The binder covers a mixed surface on the target, a DUF4287 domain-containing protein from Phycisphaerae. Exposed tryptophans and other hydrophobic side chains sit beside strands and loops rich in charged and polar groups. Both the structures and the binding effects described here are computed, not measured.

Target sequence: MPQVKSRSESRISDAAVVRATGWTWDHWFRLLDARCATALTHREIVELVAEMTPRTSGWWQQMITVQYEQARGLRAPHERPDGFEISASKTVRVPVDRLYRAWSRRQTRDAWLPEPALDVRKAKKERSMRIAWPDGRTNVDVHFYATGDEKSRVSVQHGRLDDAEEAEACKRYWRERLASLKERLEG

Starting binder sequence: MSELEEKLEERILRLMSEYGGYPDSMVEFAVEYFEHYEDSPDEVWEKLAKKDDDELLDWIHEQYRYFMR

Predicted complex (target, then binder):
């Protein structure tokens, strides 16, 4: 028997999905089961849902797919099809060019990030970096936002993580590193 | 929609507007999220309300990346 995820987690009511699609969650899951959707990839399930309810938004088509995957144990909460991913960000009282240089210049980066050999696969000055992480398995996307003349924000997405425990540890790691970055830049 | 949920949505949208640089698709996602998750337990909204601004933006970014691929 599939278990609907818990009373302490975010969820979309039957009322909401009925308003959007005409069908309850149980009805959706039975339709998808009847099409053997547990044997399909995420993209294939999205396509199947889109065929069944072409008038609904892409948001709903994605959401129905994800809810089904969770209900059938095909995806853990917060698990993307290609693994877990975390986000960590920090707002700092410096211009974005200074924040970017703290990532792009090894000398400045070494002061707050103990990863001496980053493999930066792609960079757009003051906008983004794509990093193959030293573990040879995971990757990091970094984005930079100018939020004012003396205020900016960096956002990290670290993906392809194996499980929730690794994801939680990764999130703590980045929170600590970004706090150190903020202290150094603002001090 | 609870008062706490409404305040959270307003806060997230305000932060995204103030910081700029967020793609239209992520802003639209946030609006849809609060519209359709309105029946979530109050404990969910209470935990989110305790997050600072960076943590709250991290959370909505994680939801966006989790659901929209």
């Amino acid at each position: 028997m599939p278990q609907v995820k818990s009373r302490s987690e975010s969820r979309i009511s039957d009322a909401a999905v009925v308003r959007a699609t005409g069908w309850t969650w149980d009805h959706w899951f039975r339709l998808l089961d009847a099409r053997c959707a547990t044997a399909l990839t995420h993209r294939e399930i999205v396509e199947l849902v889109a065929e069944m309810t072409p008038r609904t938004s892409g948001w709903w088509q994605q959401m129905i797919t994800v809810q089904y995957e969770q209900a059938r144990g095909l995806r853990a909460p917060h698990e993307r099809p290609d693994g877990f991913e975390i986000s960590a960000s920090k707002t700092v009282r410096v211009p974005v060019d200074r924040l970017y240089r703290a990532w792009s210049r090894r000398q400045t980066r070494d002061a707050w990030l103990p990863e001496p050999a980053l493999d930066v696969r792609k960079a757009k000055k003051e906008r983004s970096m794509r990093i193959a992480w030293p573990d040879g398995r995971t990757n990091v996307d970094v984005h930079f936002y100018a939020t004012g003349d003396e205020k900016s924000r960096v956002s990290v997405q670290h993906g392809r993580l194996d499980d929730a425990e690794e994801a939680e540890a990764c999130k703590r790691y980045w929170r600590e590193r970004l706090a150190s970055l903020k202290e150094r830049l603002e001090g | 929609m609870s008062e706490l949920e409404e305040k959270l949505e307003e806060r997230i949208l305000r932060l995204m507007s103030e910081y700029g640089g967020y793609p239209d698709s992520m802003v639209e996602f946030a609006v849809e999220y609060f519209e359709h998750y309105e029946d979530s337990p109050d404990e969910v909204w209470e935990k989110l309300a305790k997050k600072d601004d960076d943590e709250l933006l991290d959370w909505i970014h994680e939801q966006y990346r989790y659901f929209m691929r």

On the target, Trp59, Trp60, Met63 and Val66 form the greasy helical part of the site. Strand residues Ile86 to Thr91 and Arg153 offer backbone groups and charge, Lys171 and Arg175 add more positive charge, and the loop from Ser8 to Ser13 closes one edge. The starting binder, a small helical protein, places Phe29, His36 and Tyr37 near the tryptophans, and runs its last helix, from Asp54 to Phe67, along the strands. This starting design is the first reference.

## Design 1: Tyr22Phe

Tyr22 sits in a binder loop. Tyr22Phe is expected to leave affinity about unchanged, so the reference stays as it is. Tyr22 hydrogen-bonds to target Arg153; Phe22 has no hydroxyl and only grazes that arginine. Binder Arg65 also loses its packing against target Glu85. The lost hydrogen bond appears to be worth little here.

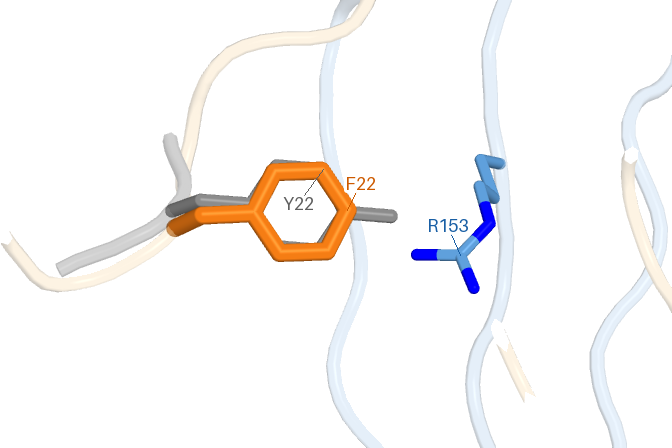
Close-up of Tyr22Phe with target Arg153; the old side chain is gray, the new one orange and the target blue. In every panel, a dashed line is a polar contact in that particular model; a bond that most other predictions lack is treated as absent in the text.

## Design 2: Phe67Tyr and Arg69Pro

These mutations fall at the end of the binder's last helix and in the tail after it. Together they are expected to enhance affinity greatly, and the pair is carried forward as the new reference. Yet the direct contacts hardly change: Tyr67 still lies against target Met63 and Val66, as Phe67 does, and Pro69 still touches His42 and Pro81. Elsewhere, binder Glu55 gains a salt bridge with target Arg175, while Glu38 loses one with Arg19. The contacts don't explain so large a gain, nor show which mutation matters more.

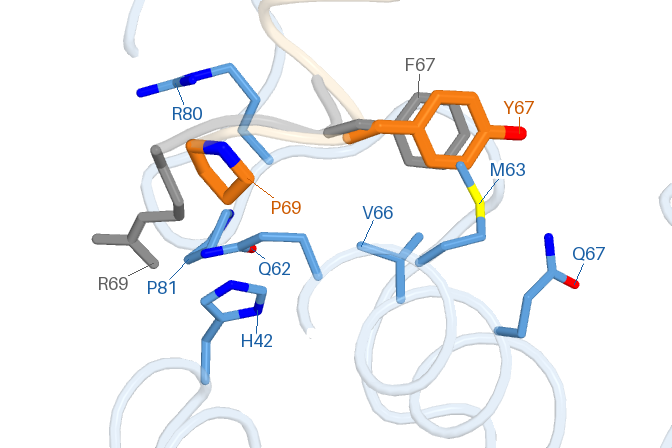
Close-up of Phe67Tyr and Arg69Pro with target His42, Gln62, Met63, Val66, Gln67, Arg80 and Pro81.

## Design 3: His36Thr

His36, on the binder's second helix, rests against target Trp59 and Trp60. With His36Thr, predicted affinity stays about level, and the reference is kept. Thr36 still touches both tryptophans, reaches Ile12 and hydrogen-bonds to Trp59. A small side chain with a hydroxyl seems able to stand in for the histidine ring.

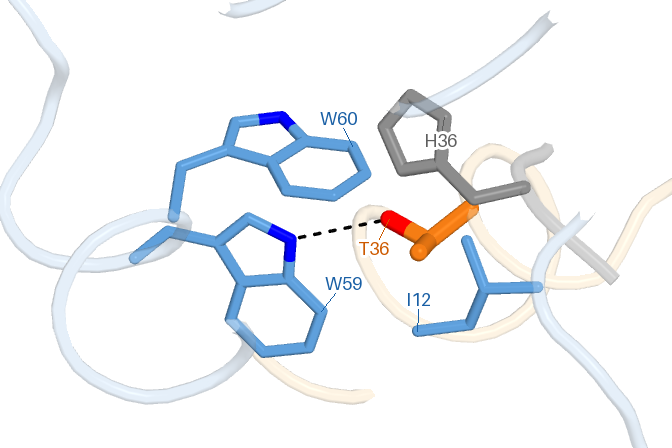
Close-up of His36Thr with target Ile12, Trp59 and Trp60.

## Design 4: Asp54Ala and Arg65Ser

Both positions lie on the binder's last helix. The double mutation is expected to reduce affinity severely, and the reference stands. In the reference, Asp54 forms a salt bridge with target Arg153 and hydrogen bonds to Thr91, while Arg65 forms a salt bridge with Glu85 and a backbone hydrogen bond to Arg80. The model finds no reliable placement for the mutant, so its new contacts can't be read. Losing two charged side chains that pair with the target is a likely reason, but the shares of the two can't be separated.

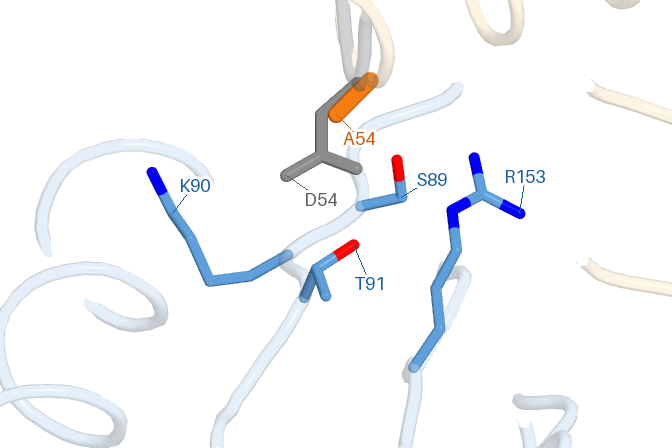
Close-up of Asp54Ala, with the variant laid onto the earlier design's pose, and target Ser89, Lys90, Thr91 and Arg153.

## Design 5: Tyr19Glu

Tyr19, on the binder's first helix, lies against target Thr147 and Arg153. Tyr19Glu is expected to enhance affinity clearly, and it becomes part of the new reference. Glu19 forms a salt bridge with Arg153 and a hydrogen bond to Thr91. Nearby, binder Glu18 gains a backbone hydrogen bond to Lys151, while Asp54 gives up contacts with Ser89 and Lys90 and a hydrogen bond to the backbone of Thr91. A negative charge probably suits Arg153 better than a neutral ring does.

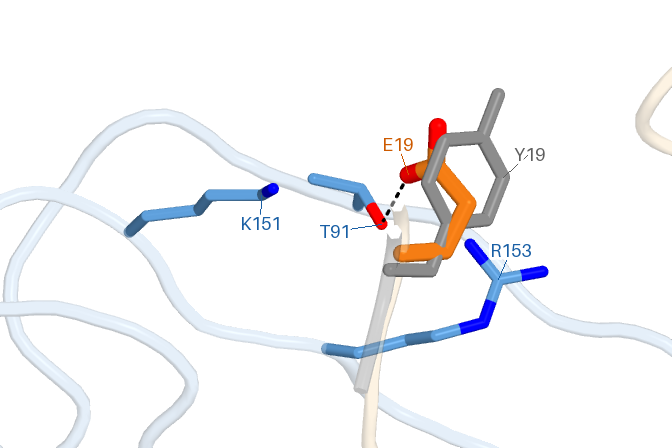
Close-up of Tyr19Glu, with the old binder laid onto the new pose, and target Thr91, Lys151 and Arg153.

## Design 6: Glu38Asp and Tyr67Leu

One mutation is in the loop after the binder's second helix, the other near the end of the last helix. The pair is expected to enhance affinity clearly and is carried into the new reference. Glu38 has no lasting contact with the target; Asp38 hydrogen-bonds to Ser13, through both its side chain and its backbone, and pairs backbone to backbone with Arg11. Neighboring Asp39 gains a salt bridge with Arg11 but loses its hydrogen bond to Ser13. Leu67 keeps Met63 and gives up Val66. The new contacts gather around the loop, which hints that Asp38 contributes, though the two mutations are not tested apart.

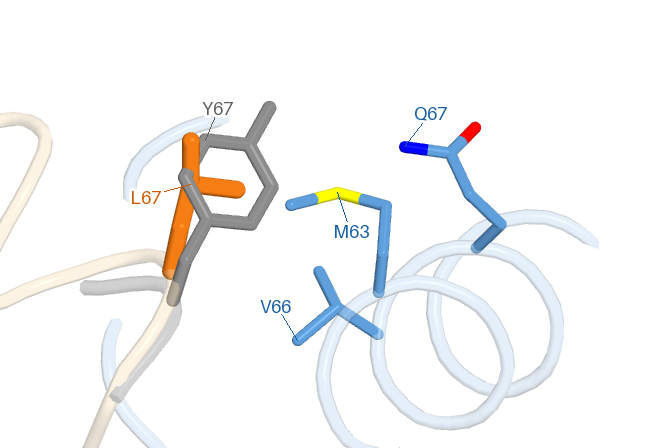
Close-up of Tyr67Leu with target Met63, Val66 and Gln67.

## Design 7: Glu19Tyr and Glu62Tyr

Glu19Tyr restores the starting residue on the first helix; Glu62Tyr is on the last. The combination is expected to reduce affinity severely, and the reference is unchanged. Tyr19 keeps the hydrogen bond to target Thr91 and touches Thr147 and Arg153, but has no salt bridge. Glu62 bonds to Lys171 and to the backbone of Ser87, whereas Tyr62 leaves both and lies against His78. Removing two negative charges that pair with basic target residues plausibly accounts for the drop, in unknown proportions.

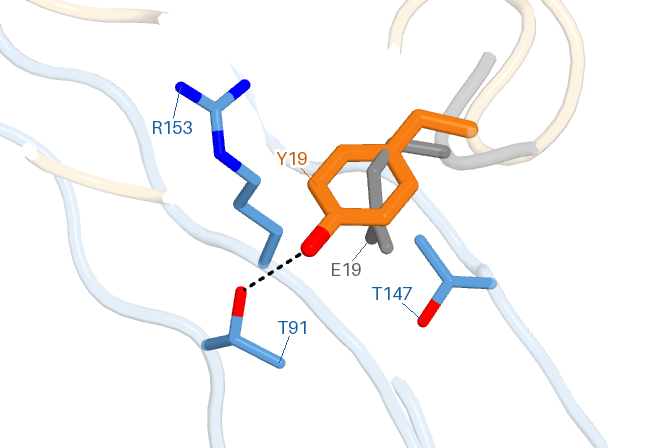
Close-up of Glu19Tyr, with the old binder laid onto the new pose, and target Thr91, Thr147 and Arg153.

## Design 8: Val44Glu and Glu62Met

Val44 belongs to the binder's short third helix, and Glu62 to the last. Together the mutations are expected to reduce affinity, and neither is kept. Glu44 trades Val44's contacts with target Ser8 and Glu9 for a salt bridge with Arg11, while binder Asp39 loses its own salt bridge with Arg11. Met62 still touches Ile86, Ser87 and Lys171 but loses the hydrogen bond to Ser87's backbone and the salt bridge with Lys171. An uncharged side chain at 62 cannot pair with that lysine, which may be part of the cost.

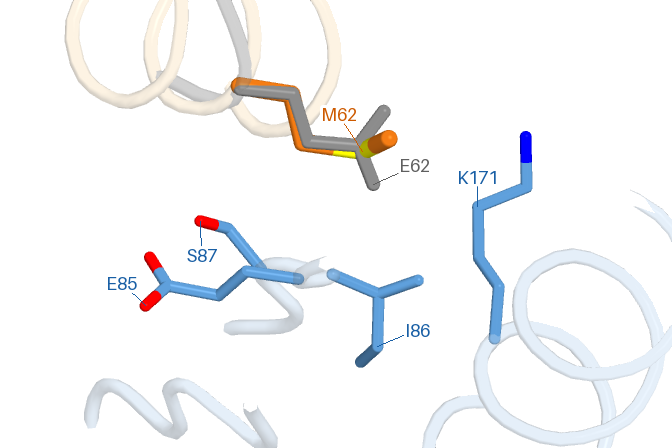
Close-up of Glu62Met with target Glu85, Ile86, Ser87 and Lys171.

## Design 9: Leu67Arg

Leu67 touches target Met63 from the end of the last helix. Leu67Arg is expected to make little difference to affinity, and the reference keeps its leucine. Arg67 holds on to Met63 and adds a hydrogen bond to Ser10. That extra bond brings no visible predicted benefit, and the contacts don't say why.

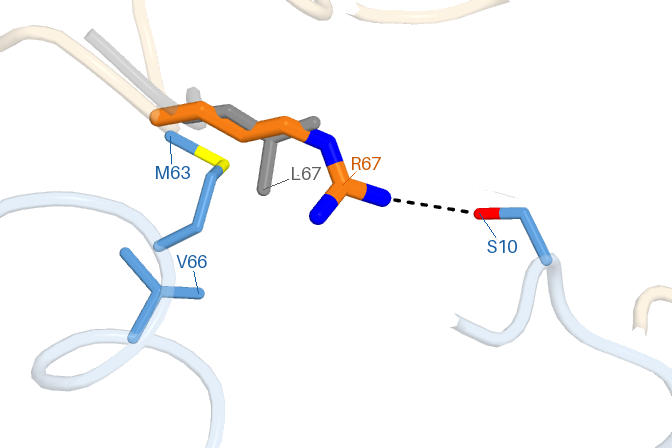
Close-up of Leu67Arg with target Ser10, Met63 and Val66.

## Design 10: Tyr37Phe

Tyr37 follows the second helix and lies among target Ser10, Arg11, Ile12, Trp59 and Met63. Tyr37Phe leaves predicted affinity about where it was, so the reference remains. Phe37 touches the same five residues. The ring seems to do the work here, since the hydroxyl has no hydrogen bond to the target to lose.

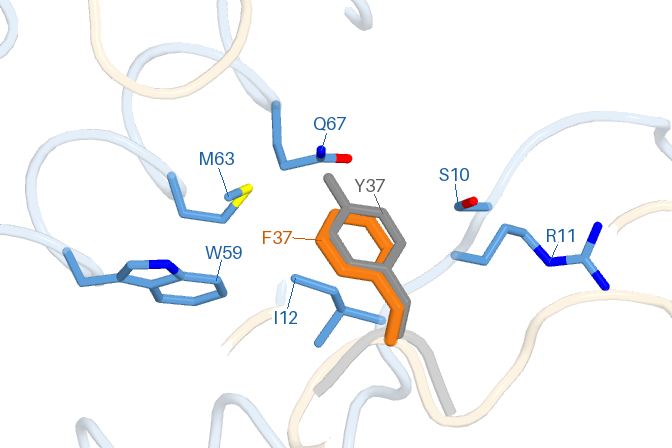
Close-up of Tyr37Phe with target Ser10, Arg11, Ile12, Trp59, Met63 and Gln67.

## Design 11: Phe29Ile and Glu43Tyr

Phe29 is on the binder's second helix and Glu43 on the third. This pair is expected to reduce affinity severely, leaving the reference in place. Ile29 still touches target Trp59, and Tyr43 exchanges Ser8 for Glu9. Farther off, Glu19 loses its packing against Arg153, and Asp38 loses hydrogen bonds to the backbones of Arg11 and Ser13. The local contacts don't explain the size of the drop, and the two mutations can't be told apart.

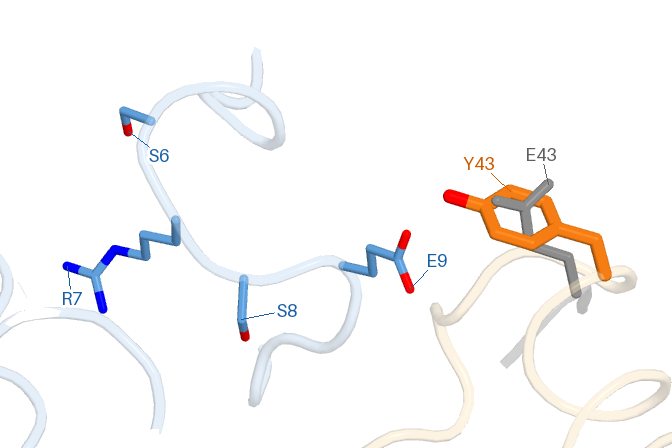
Close-up of Glu43Tyr with target Ser6, Arg7, Ser8 and Glu9.

## Design 12: Asp54Asn and Tyr66Asn

Both mutations are on the last helix. They are expected to reduce affinity, and the reference stays. Asp54 forms a salt bridge with target Lys90; Asn54 instead hydrogen-bonds to the backbone of Ser89. Asn66 keeps the hydrogen bonds to Arg75 and His78 but loses Tyr66's bond to Gln70 and its contact with Glu79. Binder Asp58 also loses a salt bridge with Arg175. Asparagine's lack of charge at 54 may contribute, as may the smaller side chain at 66.

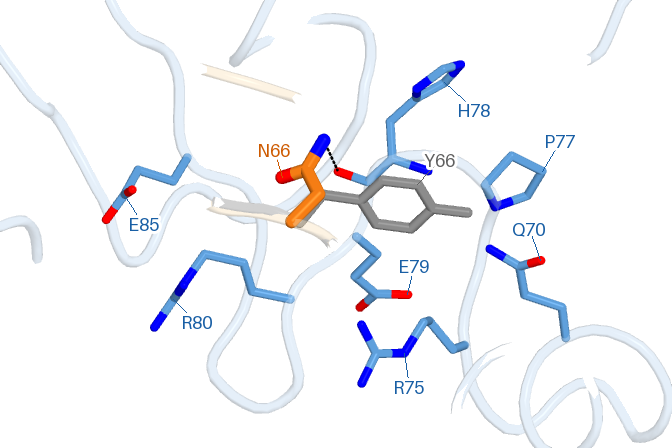
Close-up of Tyr66Asn with target Gln70, Arg75, Pro77, His78, Glu79, Arg80 and Glu85.

## Design 13: Tyr33Gln and Asp38Pro

Tyr33 is on the second helix, Asp38 in the loop after it. The two mutations are expected to reduce affinity severely, and the reference holds. Gln33 drops the hydrogen bond to target Ser10 and forms one to Trp59. Pro38 keeps none of Asp38's bonds to Arg11 and Ser13, and Asp39 loses its backbone bond to Arg11 as well. Proline's side chain cannot hydrogen-bond to Ser13, a probable part of the loss, though Tyr33Gln may share in it.

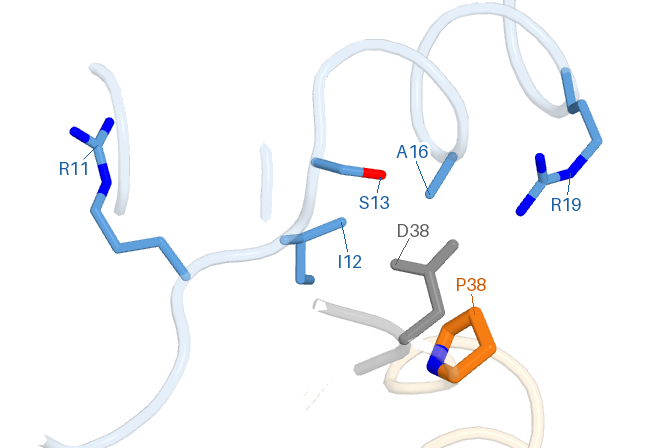
Close-up of Asp38Pro with target Arg11, Ile12, Ser13, Ala16 and Arg19.

## Design 14: Arg65Tyr

Arg65 lies on the last helix, near target Arg80 and Glu85. Arg65Tyr alone is expected to reduce affinity severely, and the reference keeps its arginine. Tyr65 retains the backbone hydrogen bond to Arg80 and the contact with Gln157, and gains a hydrogen bond to Tyr145. It loses the salt bridge with Glu85, for which a neutral side chain offers no replacement; this probably outweighs the relief of moving a positive charge away from Arg80.

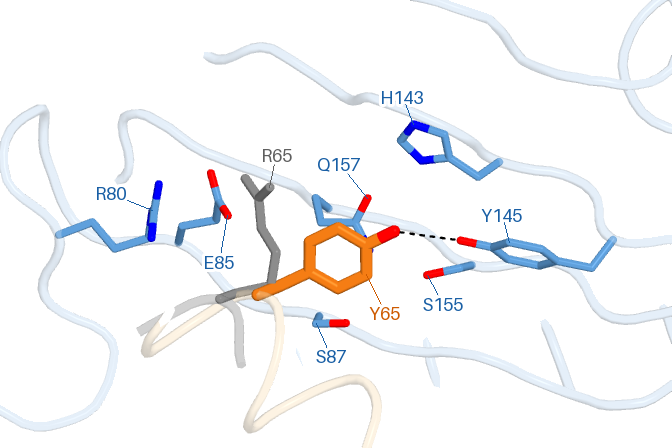
Close-up of Arg65Tyr with target Arg80, Glu85, Ser87, His143, Tyr145, Ser155 and Gln157.

## Design 15: Glu18Arg and Phe29Met

Glu18 is on the first helix and Phe29 on the second. The pair is expected to reduce affinity, so neither mutation is carried forward. Arg18 makes no lasting contact, and the backbone hydrogen bond to target Lys151 disappears. Met29 hardly meets Trp59, which Phe29 covers. Losing an aromatic partner for that tryptophan is a plausible cause, but Glu18Arg may matter too.

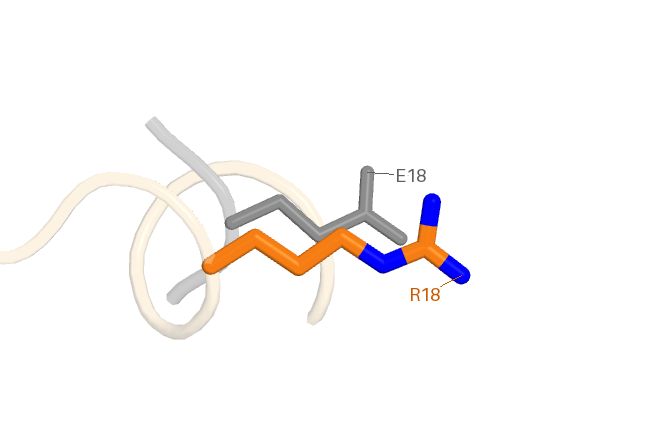
Close-up of Glu18Arg, with the old binder laid onto the new pose; no target residue is close enough to be drawn.

## The best design and what this target wants

The best design overall is the reference set by Glu38Asp and Tyr67Leu, which also carries Tyr19Glu and Arg69Pro. Its affinity is predicted to be far better than the starting binder's.

Final binder sequence: MSELEEKLEERILRLMSEEGGYPDSMVEFAVEYFEHYDDSPDEVWEKLAKKDDDELLDWIHEQYRYLMP

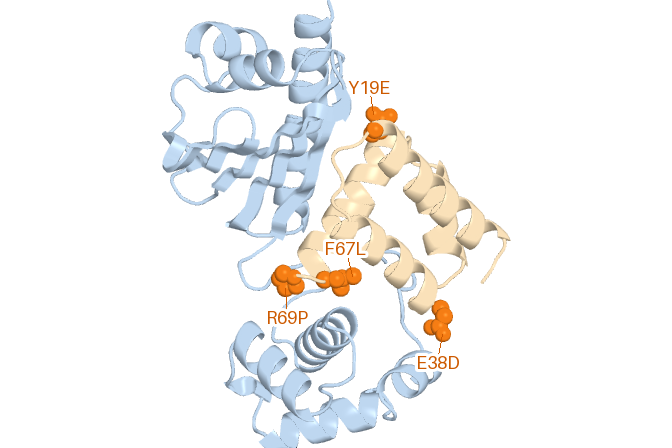
The whole final complex, with the target pale blue, the binder pale orange and the side chains that differ from the start shown as orange spheres.

The predictions favor a binder that answers this target's basic residues with acidic side chains. The clearest case is position 19, where glutamate alone improves on tyrosine beside Arg153. Position 62 also appears to want glutamate, for Lys171 and the backbone of Ser87: tyrosine and methionine both accompany losses, though each comes with another mutation. Aspartate looks preferable at 54, with the same caution, and at 38, where it meets Arg11 and Ser13 and where proline is best avoided.

Position 65 calls for the opposite charge. Arginine pairs with Glu85, and replacing it with tyrosine alone is costly in the model.

Around Trp59, the predictions favor keeping phenylalanine at 29, since isoleucine and methionine both appear in weaker pairs, and an aromatic ring at 37, where phenylalanine serves as well as tyrosine. Position 36 accepts histidine or threonine, position 22 tyrosine or phenylalanine, and position 67 leucine or arginine. Proline at 69 belongs to a strongly favored pair, but its own share remains unknown.